Nanobody changes at the interface with YaaA

Target, the bacterial S4 domain protein YaaA: MKEKIFLTSEYMTLGQMLKEASIISSGGQAKWFLAENSVFVDGELENRRGRKLYSGMMIEIPSYGTYFIAKQASDAAE

Starting nanobody (VHH): QVQLVETGGGLVQAGGSLRLSCAASGNISSINHMGWFRQAPGKQRELVAAITSRGRASYADSVKGRFTISRDNTKGSVYLQMNSLKPEDTAVYYCAALYYGSDDNSELYWGRGTQVTVSS

Co-folded model of the target and the binder:
């Protein structure tokens, strides 16, 4: 499943993305989630909840889906 | 100082099997995720399989049902059992280990790679 996650600033952290995608219910759960699940940022393993995610990045989380980071104005212009 | 050493690659006929092994040296208790990636000539490196420290495995769609990843945390080792091999599996296979880190600091280590060649 693919889903767009829209930025409200220059970036969001991986922990914030996990909360925005409703994968976790609070930022405090991010460390546990990243230790218990493989997460890939642009194809590379990542376990830092503070990893900055910018427009154009792809996050793959097995069993949850694929998430594309987008700027609201430029990527929502349809 | 962390090093990853892959073994078990080689030449095998289609339909055959190989078992890859990778051992990490140094800071074994600090390893979080381990995995296998592969790169065929002219292609980008791609995920094959990954496994968490508690044993949760994930696989690329192209290898599901044929490959099995496992690990031994006491040895800092990860394994890839590759069954029903196809010529499309021909690539250099790289071991990877991702260490626990802080919010702003973690380290991903790569092995030197081992060649797997599947002939028809």
């Amino acid at each position: 499943m693919k889903e767009k996650i829209f930025l409200t600033s220059e970036y969001m952290t991986l922990g914030q993305m996990l909360k925005e995608a409703s994968i976790i219910s609070s930022g405090g759960q991010a460390k546990w989630f990243l230790a218990e699940n493989s997460v890939f940022v642009d194809g590379e393993l990542e376990n830092r909840r503070g990893r900055k995610l910018y427009s154009g990045m792809m996050i793959e989380i097995p069993s949850y889906g694929t998430y594309f980071i987008a700027k609201q104005a430029s990527d929502a212009a349809e | 100082q962390v090093q990853l050493v892959e073994t078990g690659g080689g030449l095998v006929q289609a339909g055959g099997s190989l078992r890859l092994s990778c051992a990490a040296s140094g800071n074994i208790s600090s390893i979080n995720h381990m995995g296998w990636f592969r790169q065929a000539p002219g292609k980008q490196r791609e995920l094959v399989a990954a496994i968490t420290s508690r044993g949760r495995a994930s696989y690329a769609d192209s290898v599901k049902g044929r490959f099995t990843i496992s690990r031994d945390n006491t040895k800092g080792s990860v394994y890839l059992q590759m069954n029903s091999l196809k010529p499309e599996d021909t690539a250099v296979y790289y071991c990877a280990a991702l260490y626990y880190g802080s919010d702003d600091n973690s380290e991903l280590y790569w092995g030197r790679g081992t060649q797997v060649t599947v002939s028809s």

The site on YaaA has three parts. A helix and the loop after it present target K31, L34, A35, E36, N37 and S38. Beside them, target F40 and L45, both in strands, form a hydrophobic surface with the loop residue P62. A polar, positively charged loop then runs through target N47, R48, R49, G50 and R51. Target residues are marked as such below, and all others belong to the nanobody. Numbering is sequential along each chain and does not follow an antibody scheme.

In the starting complex, H33 in CDR1 hydrogen bonds to the backbone of target L34 and N37 and lies against target A35 and L45. CDR2 meets target E36 and N37 through T52, R54 and R56, while framework L47 covers target F40. In CDR3, L98 lies along target L45, E46 and N47, and D103, D104 and S106 engage the charged loop.

All structures and effects described here come from computation, not from experiment. Each mutant is made from, and compared with, the best design so far, called the reference.

1. G101I, in CDR3, ranks better than the starting design and becomes the reference. G101 only grazes target N47, and I101 has no lasting contact with the target, so the gain appears to be indirect. Y100 now rests against target K31, and D103 adds a backbone hydrogen bond to target R49. In exchange, H33 loses its contact with target A35 and its bond to the backbone of target N37, and Y99 loses its backbone bond to target N47. Replacing flexible glycine with a β-branched residue may restrict the loop to a shape that places its neighbours better.

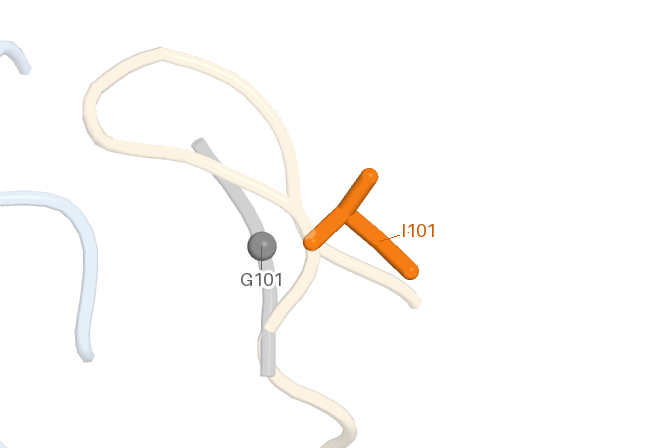
G101I in close-up, with no target residue near enough to be drawn; close-ups show the old side chain in gray, the new one in orange and target residues in blue. Here and below, any dashes link polar atoms that lie close in one sampled model; the discussion ignores those that don't recur across predictions.

2. H33M ranks far worse and is dropped. In the reference, H33 hydrogen bonds to the backbone of target L34 and leans on target L45, linking the helix to the hydrophobic surface. With methionine, the nanobody cannot be placed reliably on the target. Methionine offers nonpolar surface but has neither a flat ring nor a side-chain hydrogen bond donor, which suggests that hydrophobicity alone is not enough here.

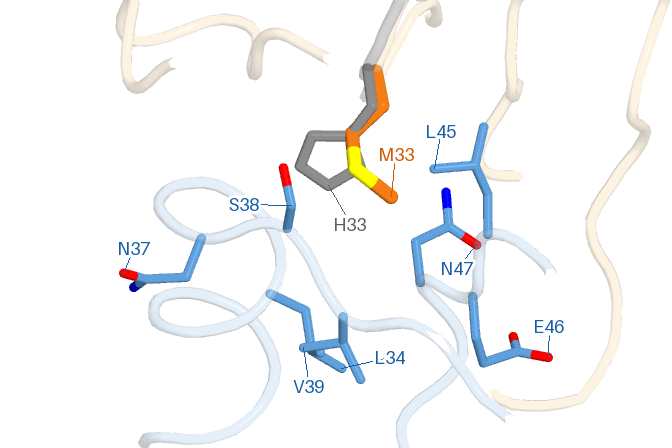
H33M among target L34, N37, S38, L45 and N47.

3. T52R/S58L/D103H is predicted to destabilize the complex greatly, and the reference stands. In CDR2, T52 sits against target E36 and N37, and S58 against target P62. In CDR3, D103 forms a salt bridge with target R49 and backbone bonds with target R49 and G50. The mutant enlarges both CDR2 residues and removes the negative charge at 103. Its binding geometry is uncertain, and the loss cannot be assigned to any one change.

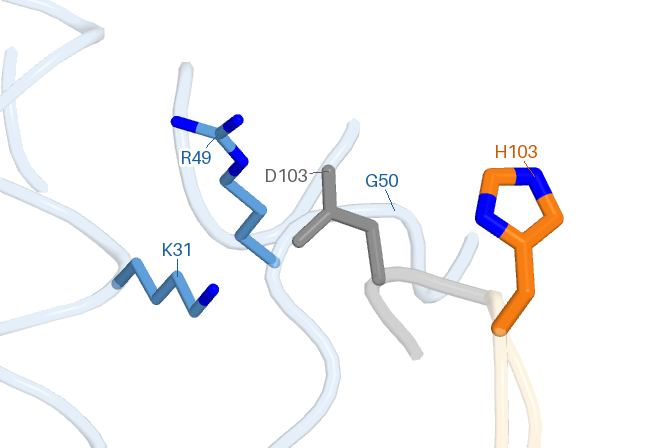
D103H beside target K31, R49 and G50, with the mutant laid onto the earlier design's pose.

4. H33T ranks far lower than the reference and yields no dependable model of the complex. Threonine can form hydrogen bonds, unlike the largely nonpolar methionine, but it is short and branches close to the backbone. It probably cannot reach the backbone of target L34 while also covering target L45, as histidine does. H33 stays.

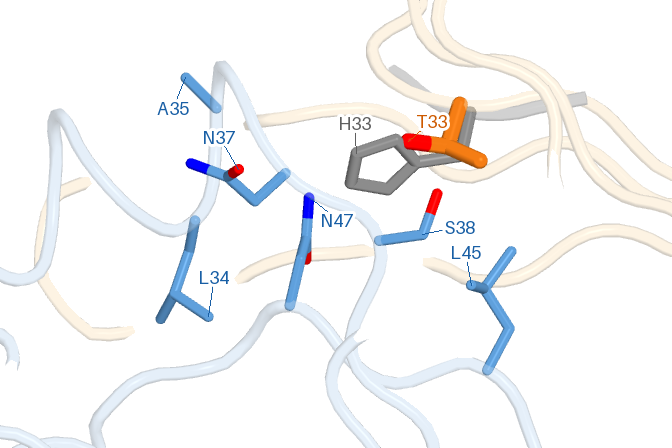
H33T with target L34, A35, N37, S38, L45 and N47.

5. With T52N, the nanobody is predicted to bind more weakly, so T52 is retained. Threonine fits against target E36 and N37 where the helix ends, whereas the asparagine mutant has no well-defined position on the target. The two residues are similar in size and both polar, so threonine's branched shape and methyl group may be what suits this spot.

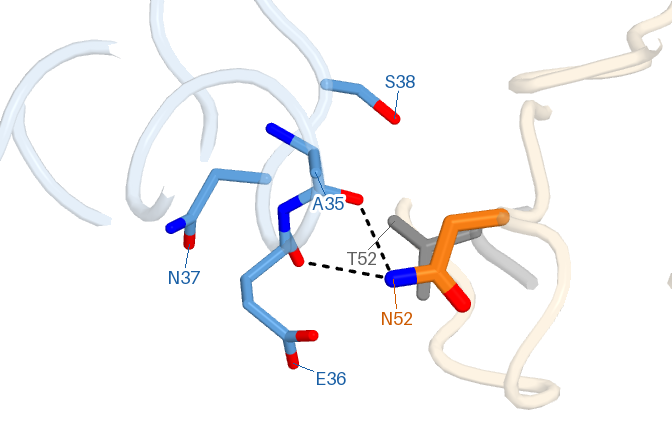
T52N next to target A35, E36, N37 and S38.

6. Y100L, in CDR3, ranks worse and is not kept. Y100 touches both target K31 in the helix and target N47 in the loop, while L100 holds only the contact with target N47. An aromatic ring is a good partner for the long aliphatic part of a lysine, and leucine is probably too short to span the two target residues.

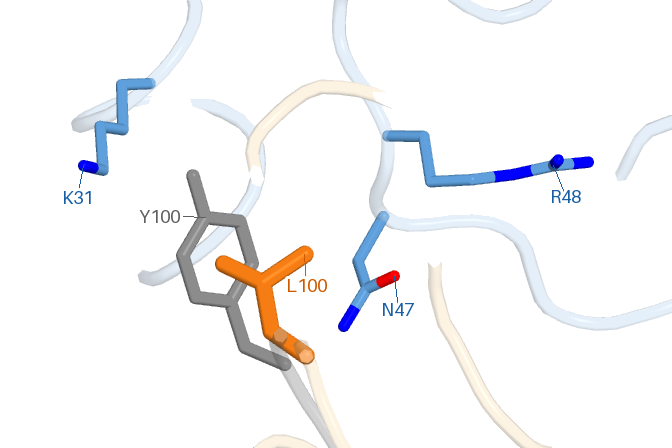
Y100L with target K31, N47 and R48.

7. H33N/T52P/L98T is predicted to bind far more weakly and is discarded. The changes touch all three CDRs: H33 at target L34 and L45, T52 at target E36 and N37, and L98 along target L45, E46 and N47. No trustworthy arrangement of the complex emerges. Shorter side chains at 33 and 98 could leave target L45 exposed, and proline could distort CDR2, but this mutant does not separate those effects.

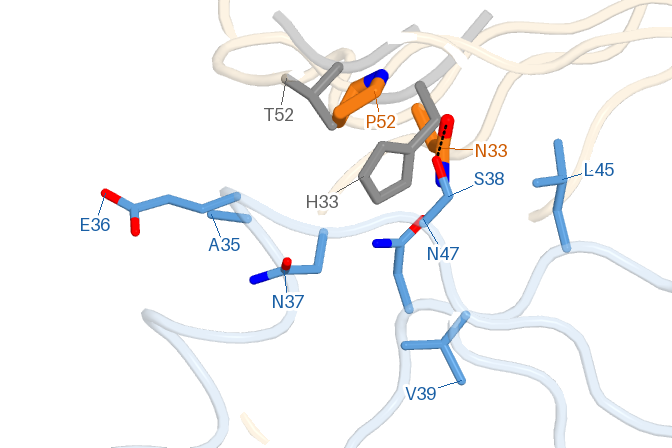
H33N and T52P near target A35, E36, N37, S38, L45 and N47.

8. S58G ranks lower, leaving the reference as it is. Serine contacts target P62 at the edge of the hydrophobic surface, and without this side chain the placement of the nanobody becomes uncertain. Glycine both removes contact surface and loosens the backbone, and either could account for the decline.

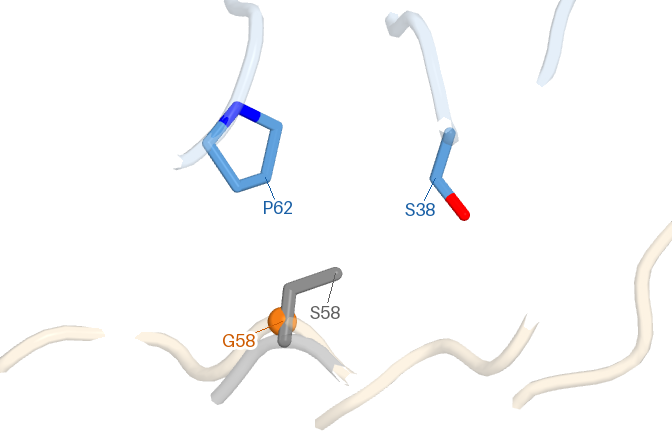
S58G beside target S38 and P62.

9. N32Q, in CDR1, is predicted to stabilize the complex and joins G101I in the reference. N32 hydrogen bonds to target N47 and to the backbone of target A35. Q32 keeps the bond to target N47 and lies against target A35 instead of bonding to it. The extra methylene plausibly lets the side chain cover the small nonpolar alanine while its amide still serves the polar partner.

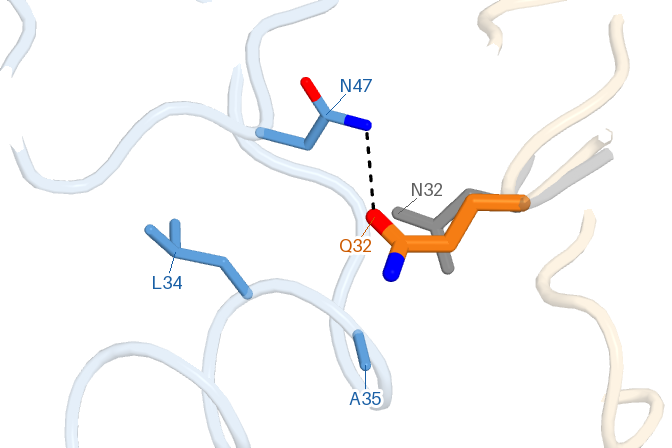
N32Q with target L34, A35 and N47.

10. S58V ranks higher and is carried forward. Serine and valine both contact target P62, so the partner is unchanged. The likely benefit is a better chemical match, since valine presents methyl groups to the nonpolar proline ring where serine carries a hydroxyl. Together with S58G, this suggests that some compact hydrophobic bulk is useful at position 58.

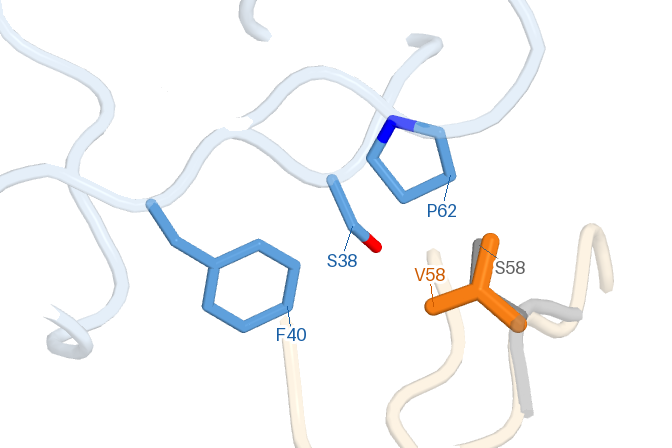
S58V with target S38, F40 and P62.

11. L98M/D104N/L108F, all in CDR3, ranks far worse and is set aside. M98 meets target L45, E46 and N47 just as leucine does. N104 remains only loosely in touch with target R48 and G50, and also brushes target R51. F108 settles against target L45, where L108 merely skims target E44 and L45, and H33 loses its own contact with target L45. The new side chains at 98 or 108 may crowd histidine away from that leucine, although none of the changes is tested alone.

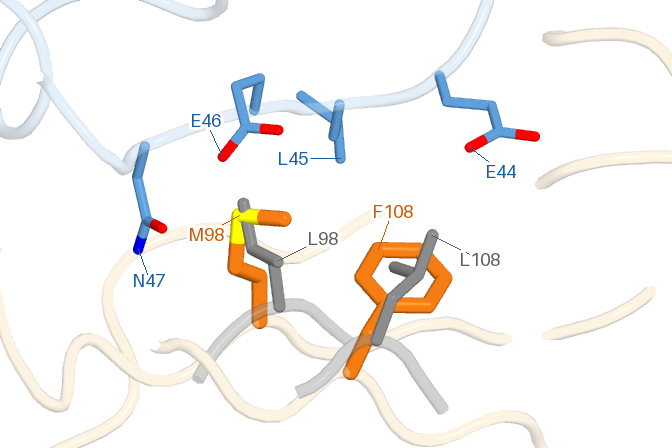
L98M and L108F along target E44, L45, E46 and N47.

12. S30R/Y99E/D104T is predicted to bind more tightly, and all three changes enter the reference. Position 30 in CDR1 has no persistent target contact as either serine or arginine, and position 99 stays at the fringe of target N47. The visible difference is at 104, where threonine rests on target G50 and aspartate makes only glancing contact with target R48 and G50. Glycine leaves its backbone accessible, which may suit a compact side chain. Charge or loop shape effects from the other two changes could also contribute, so the credit belongs to the set.

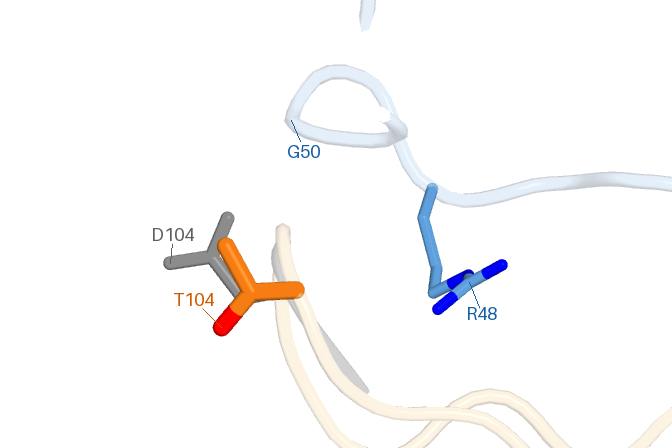
D104T beside target R48 and G50.

13. Q32Y is predicted to destabilize the complex severely, and glutamine stays. The contact with target A35 and the hydrogen bond to target N47 both disappear, and tyrosine finds no steady partner. Next door, H33 regains a bond to the backbone of target N37 but comes away from target L45. The rigid ring seems to fit poorly where the flexible amide sits, and it may shift the adjacent histidine as well.

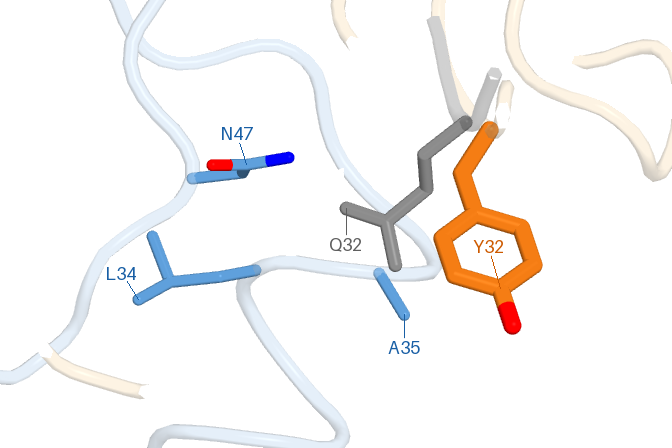
Q32Y with target L34, A35 and N47.

14. Q32Y/T104L/N105Y ranks far lower and is not adopted. Y32 again lacks the bond to target N47 and only just reaches target A35. L104 keeps the contact with target G50 and adds a backbone hydrogen bond to target R48, while position 105 stays marginal to target R48. H33 again bonds to the backbone of target N37. Since Q32Y alone causes a large drop, it is the likely cause here. The two CDR3 changes do not rescue it, and their own value is unknown.

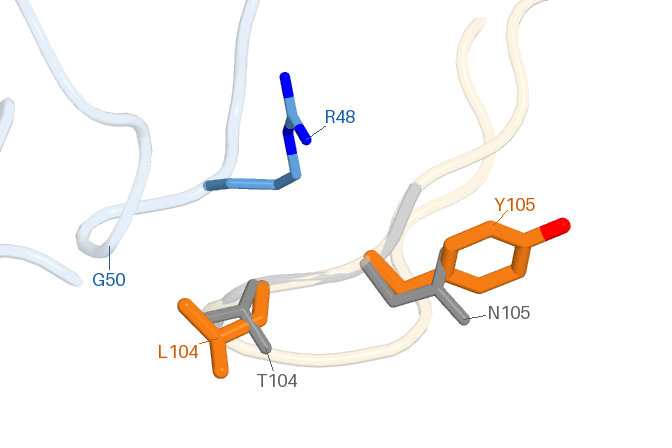
T104L and N105Y near target R48 and G50.

15. D103Y ranks about level with the reference, which keeps D103. Tyrosine gives up the salt bridge to target R49 but still lies against that residue, retains the backbone bond to target G50 and forms one to target R49. Aromatic rings pair well with arginine, so this contact and the added bond may offset the lost charge pair. The result suggests that backbone pairing and contact with target R49 can hold this position without an acidic side chain.

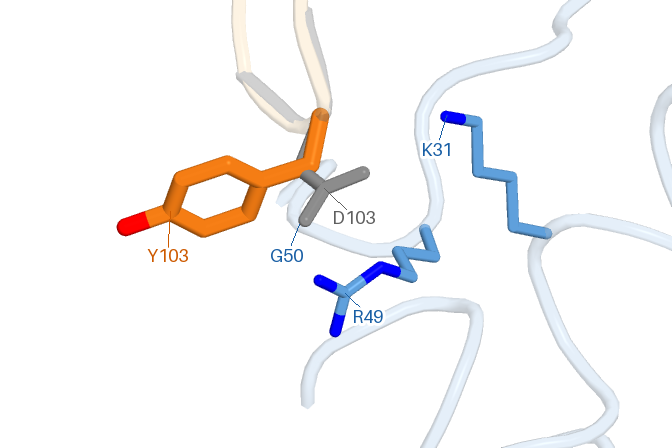
D103Y with target K31, R49 and G50.

16. For H33S, predicted binding is far weaker, and the change is rejected. In the current reference, H33 bonds to the backbone of target L34 and touches target A35 and L45. Serine retains only the contact with target L45, losing both links to the helix. Methionine, threonine and serine all fare badly, so the position appears to need histidine's combination of reach, ring shape and hydrogen bonding.

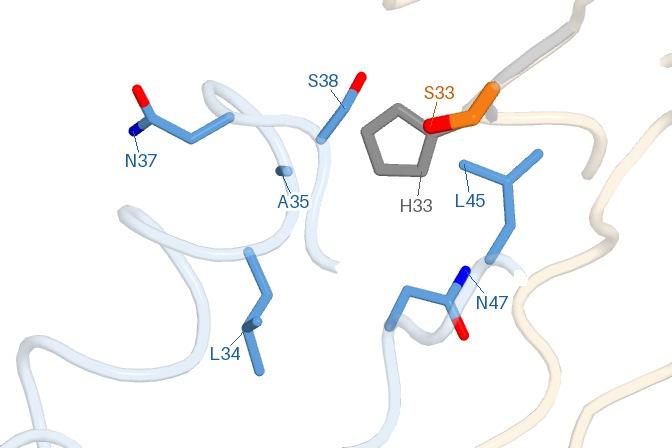
H33S among target L34, A35, N37, S38, L45 and N47.

17. L98P ranks far worse, so leucine remains. L98 covers target L45, E46 and N47, where the strand runs into the charged loop, and the proline mutant cannot be positioned with any certainty. Proline removes the projecting hydrophobic side chain and the backbone NH, and it constrains the chain near the base of CDR3. It could therefore disturb the whole loop as well as the local contact.

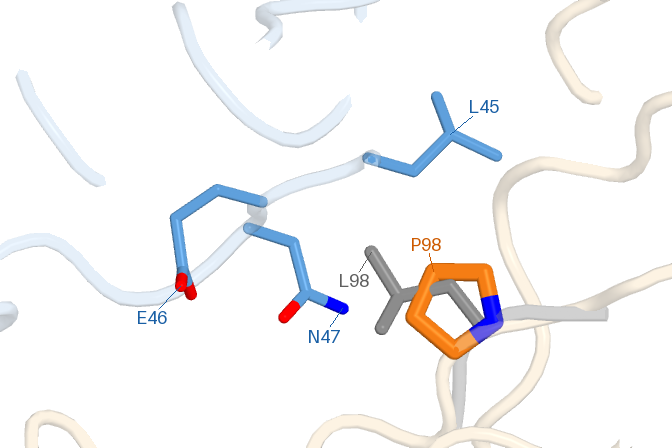
L98P beside target L45, E46 and N47.

18. Q32R/A57P/T104D is predicted to destabilize the complex greatly and is not carried forward. R32 still touches target A35 but lacks the hydrogen bond to target N47. Position 57 in CDR2 has no stable target contact before or after, and the return to aspartate at 104 loosens the contact with target G50. H33 gains a bond to the backbone of target N37, and both H33 and V58 reach target S38, yet these additions do not compensate. The missing bond at 32 echoes Q32Y, but the proline or the reversion could also be responsible.

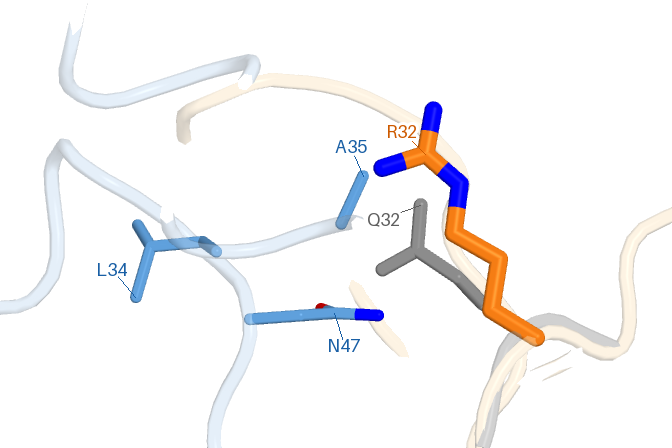
Q32R with target L34, A35 and N47.

19. S102P, in CDR3, ranks far lower, and the reference is unchanged. Serine has only a slight contact with target R48 and proline has no steady one, so the main differences lie elsewhere. Y100 leaves target N47, and D103 loses its close fit against target R49 and its backbone bond to target G50. New hydrogen bonds form from S106 and the E99 backbone to target N47, and from N105 to target R48. Proline probably reshapes the loop, trading its original contacts for less useful ones.

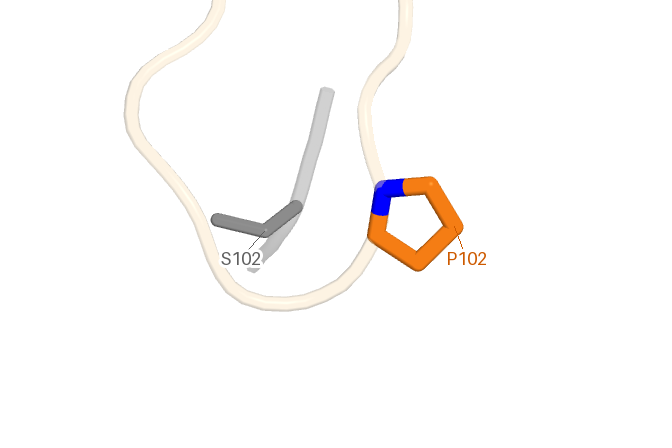
S102P in close-up, with no target residue near enough to be drawn.

The best design overall is mutant 12, which carries S30R/N32Q/S58V/Y99E/G101I/D104T and ranks far better than the starting nanobody.

Final sequence: QVQLVETGGGLVQAGGSLRLSCAASGNISRIQHMGWFRQAPGKQRELVAAITSRGRAVYADSVKGRFTISRDNTKGSVYLQMNSLKPEDTAVYYCAALEYISDTNSELYWGRGTQVTVSS

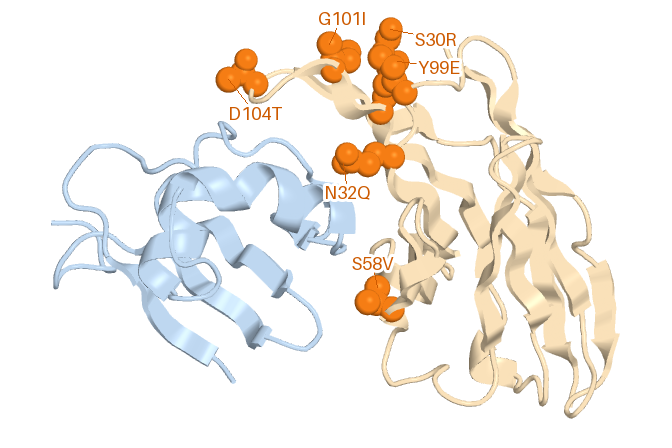
The whole final complex, with the target in pale blue, the nanobody in pale orange and the side chains that differ from the start as orange spheres.

The predictions favor a binder that links the YaaA helix to target L45 and N47. Histidine is preferred at 33 over every alternative tried, bonding to the backbone of target L34 while covering target A35 and L45. Position 32 does best with a flexible amide, glutamine, that touches target A35 and bonds to target N47. The favored design also keeps leucine at 98 along the strand and a long aromatic residue at 100 between target K31 and N47.

Around this core, the predictions favor threonine at 52 and compact, nonpolar valine at 58, which meets target F40 and P62 in the final model. F37, L47 and L108 complete the cover of target F40 and L45, R54 forms a salt bridge with target E36, and R56 bonds to target N37. At the charged loop, aspartate or tyrosine serves at 103 with its backbone paired to target G50, supported by T104 on the same glycine and S106 on target R48. Isoleucine is preferred to glycine at 101, apparently for its effect on loop shape.

The predictions disfavor replacing H33, losing the bond from position 32 to target N47, trimming the side chains at 58 or 100, and placing proline at 98 or 102. In these mutants, hydrogen bonds gained elsewhere do not make up for a disturbed position 32 or a proline at 102.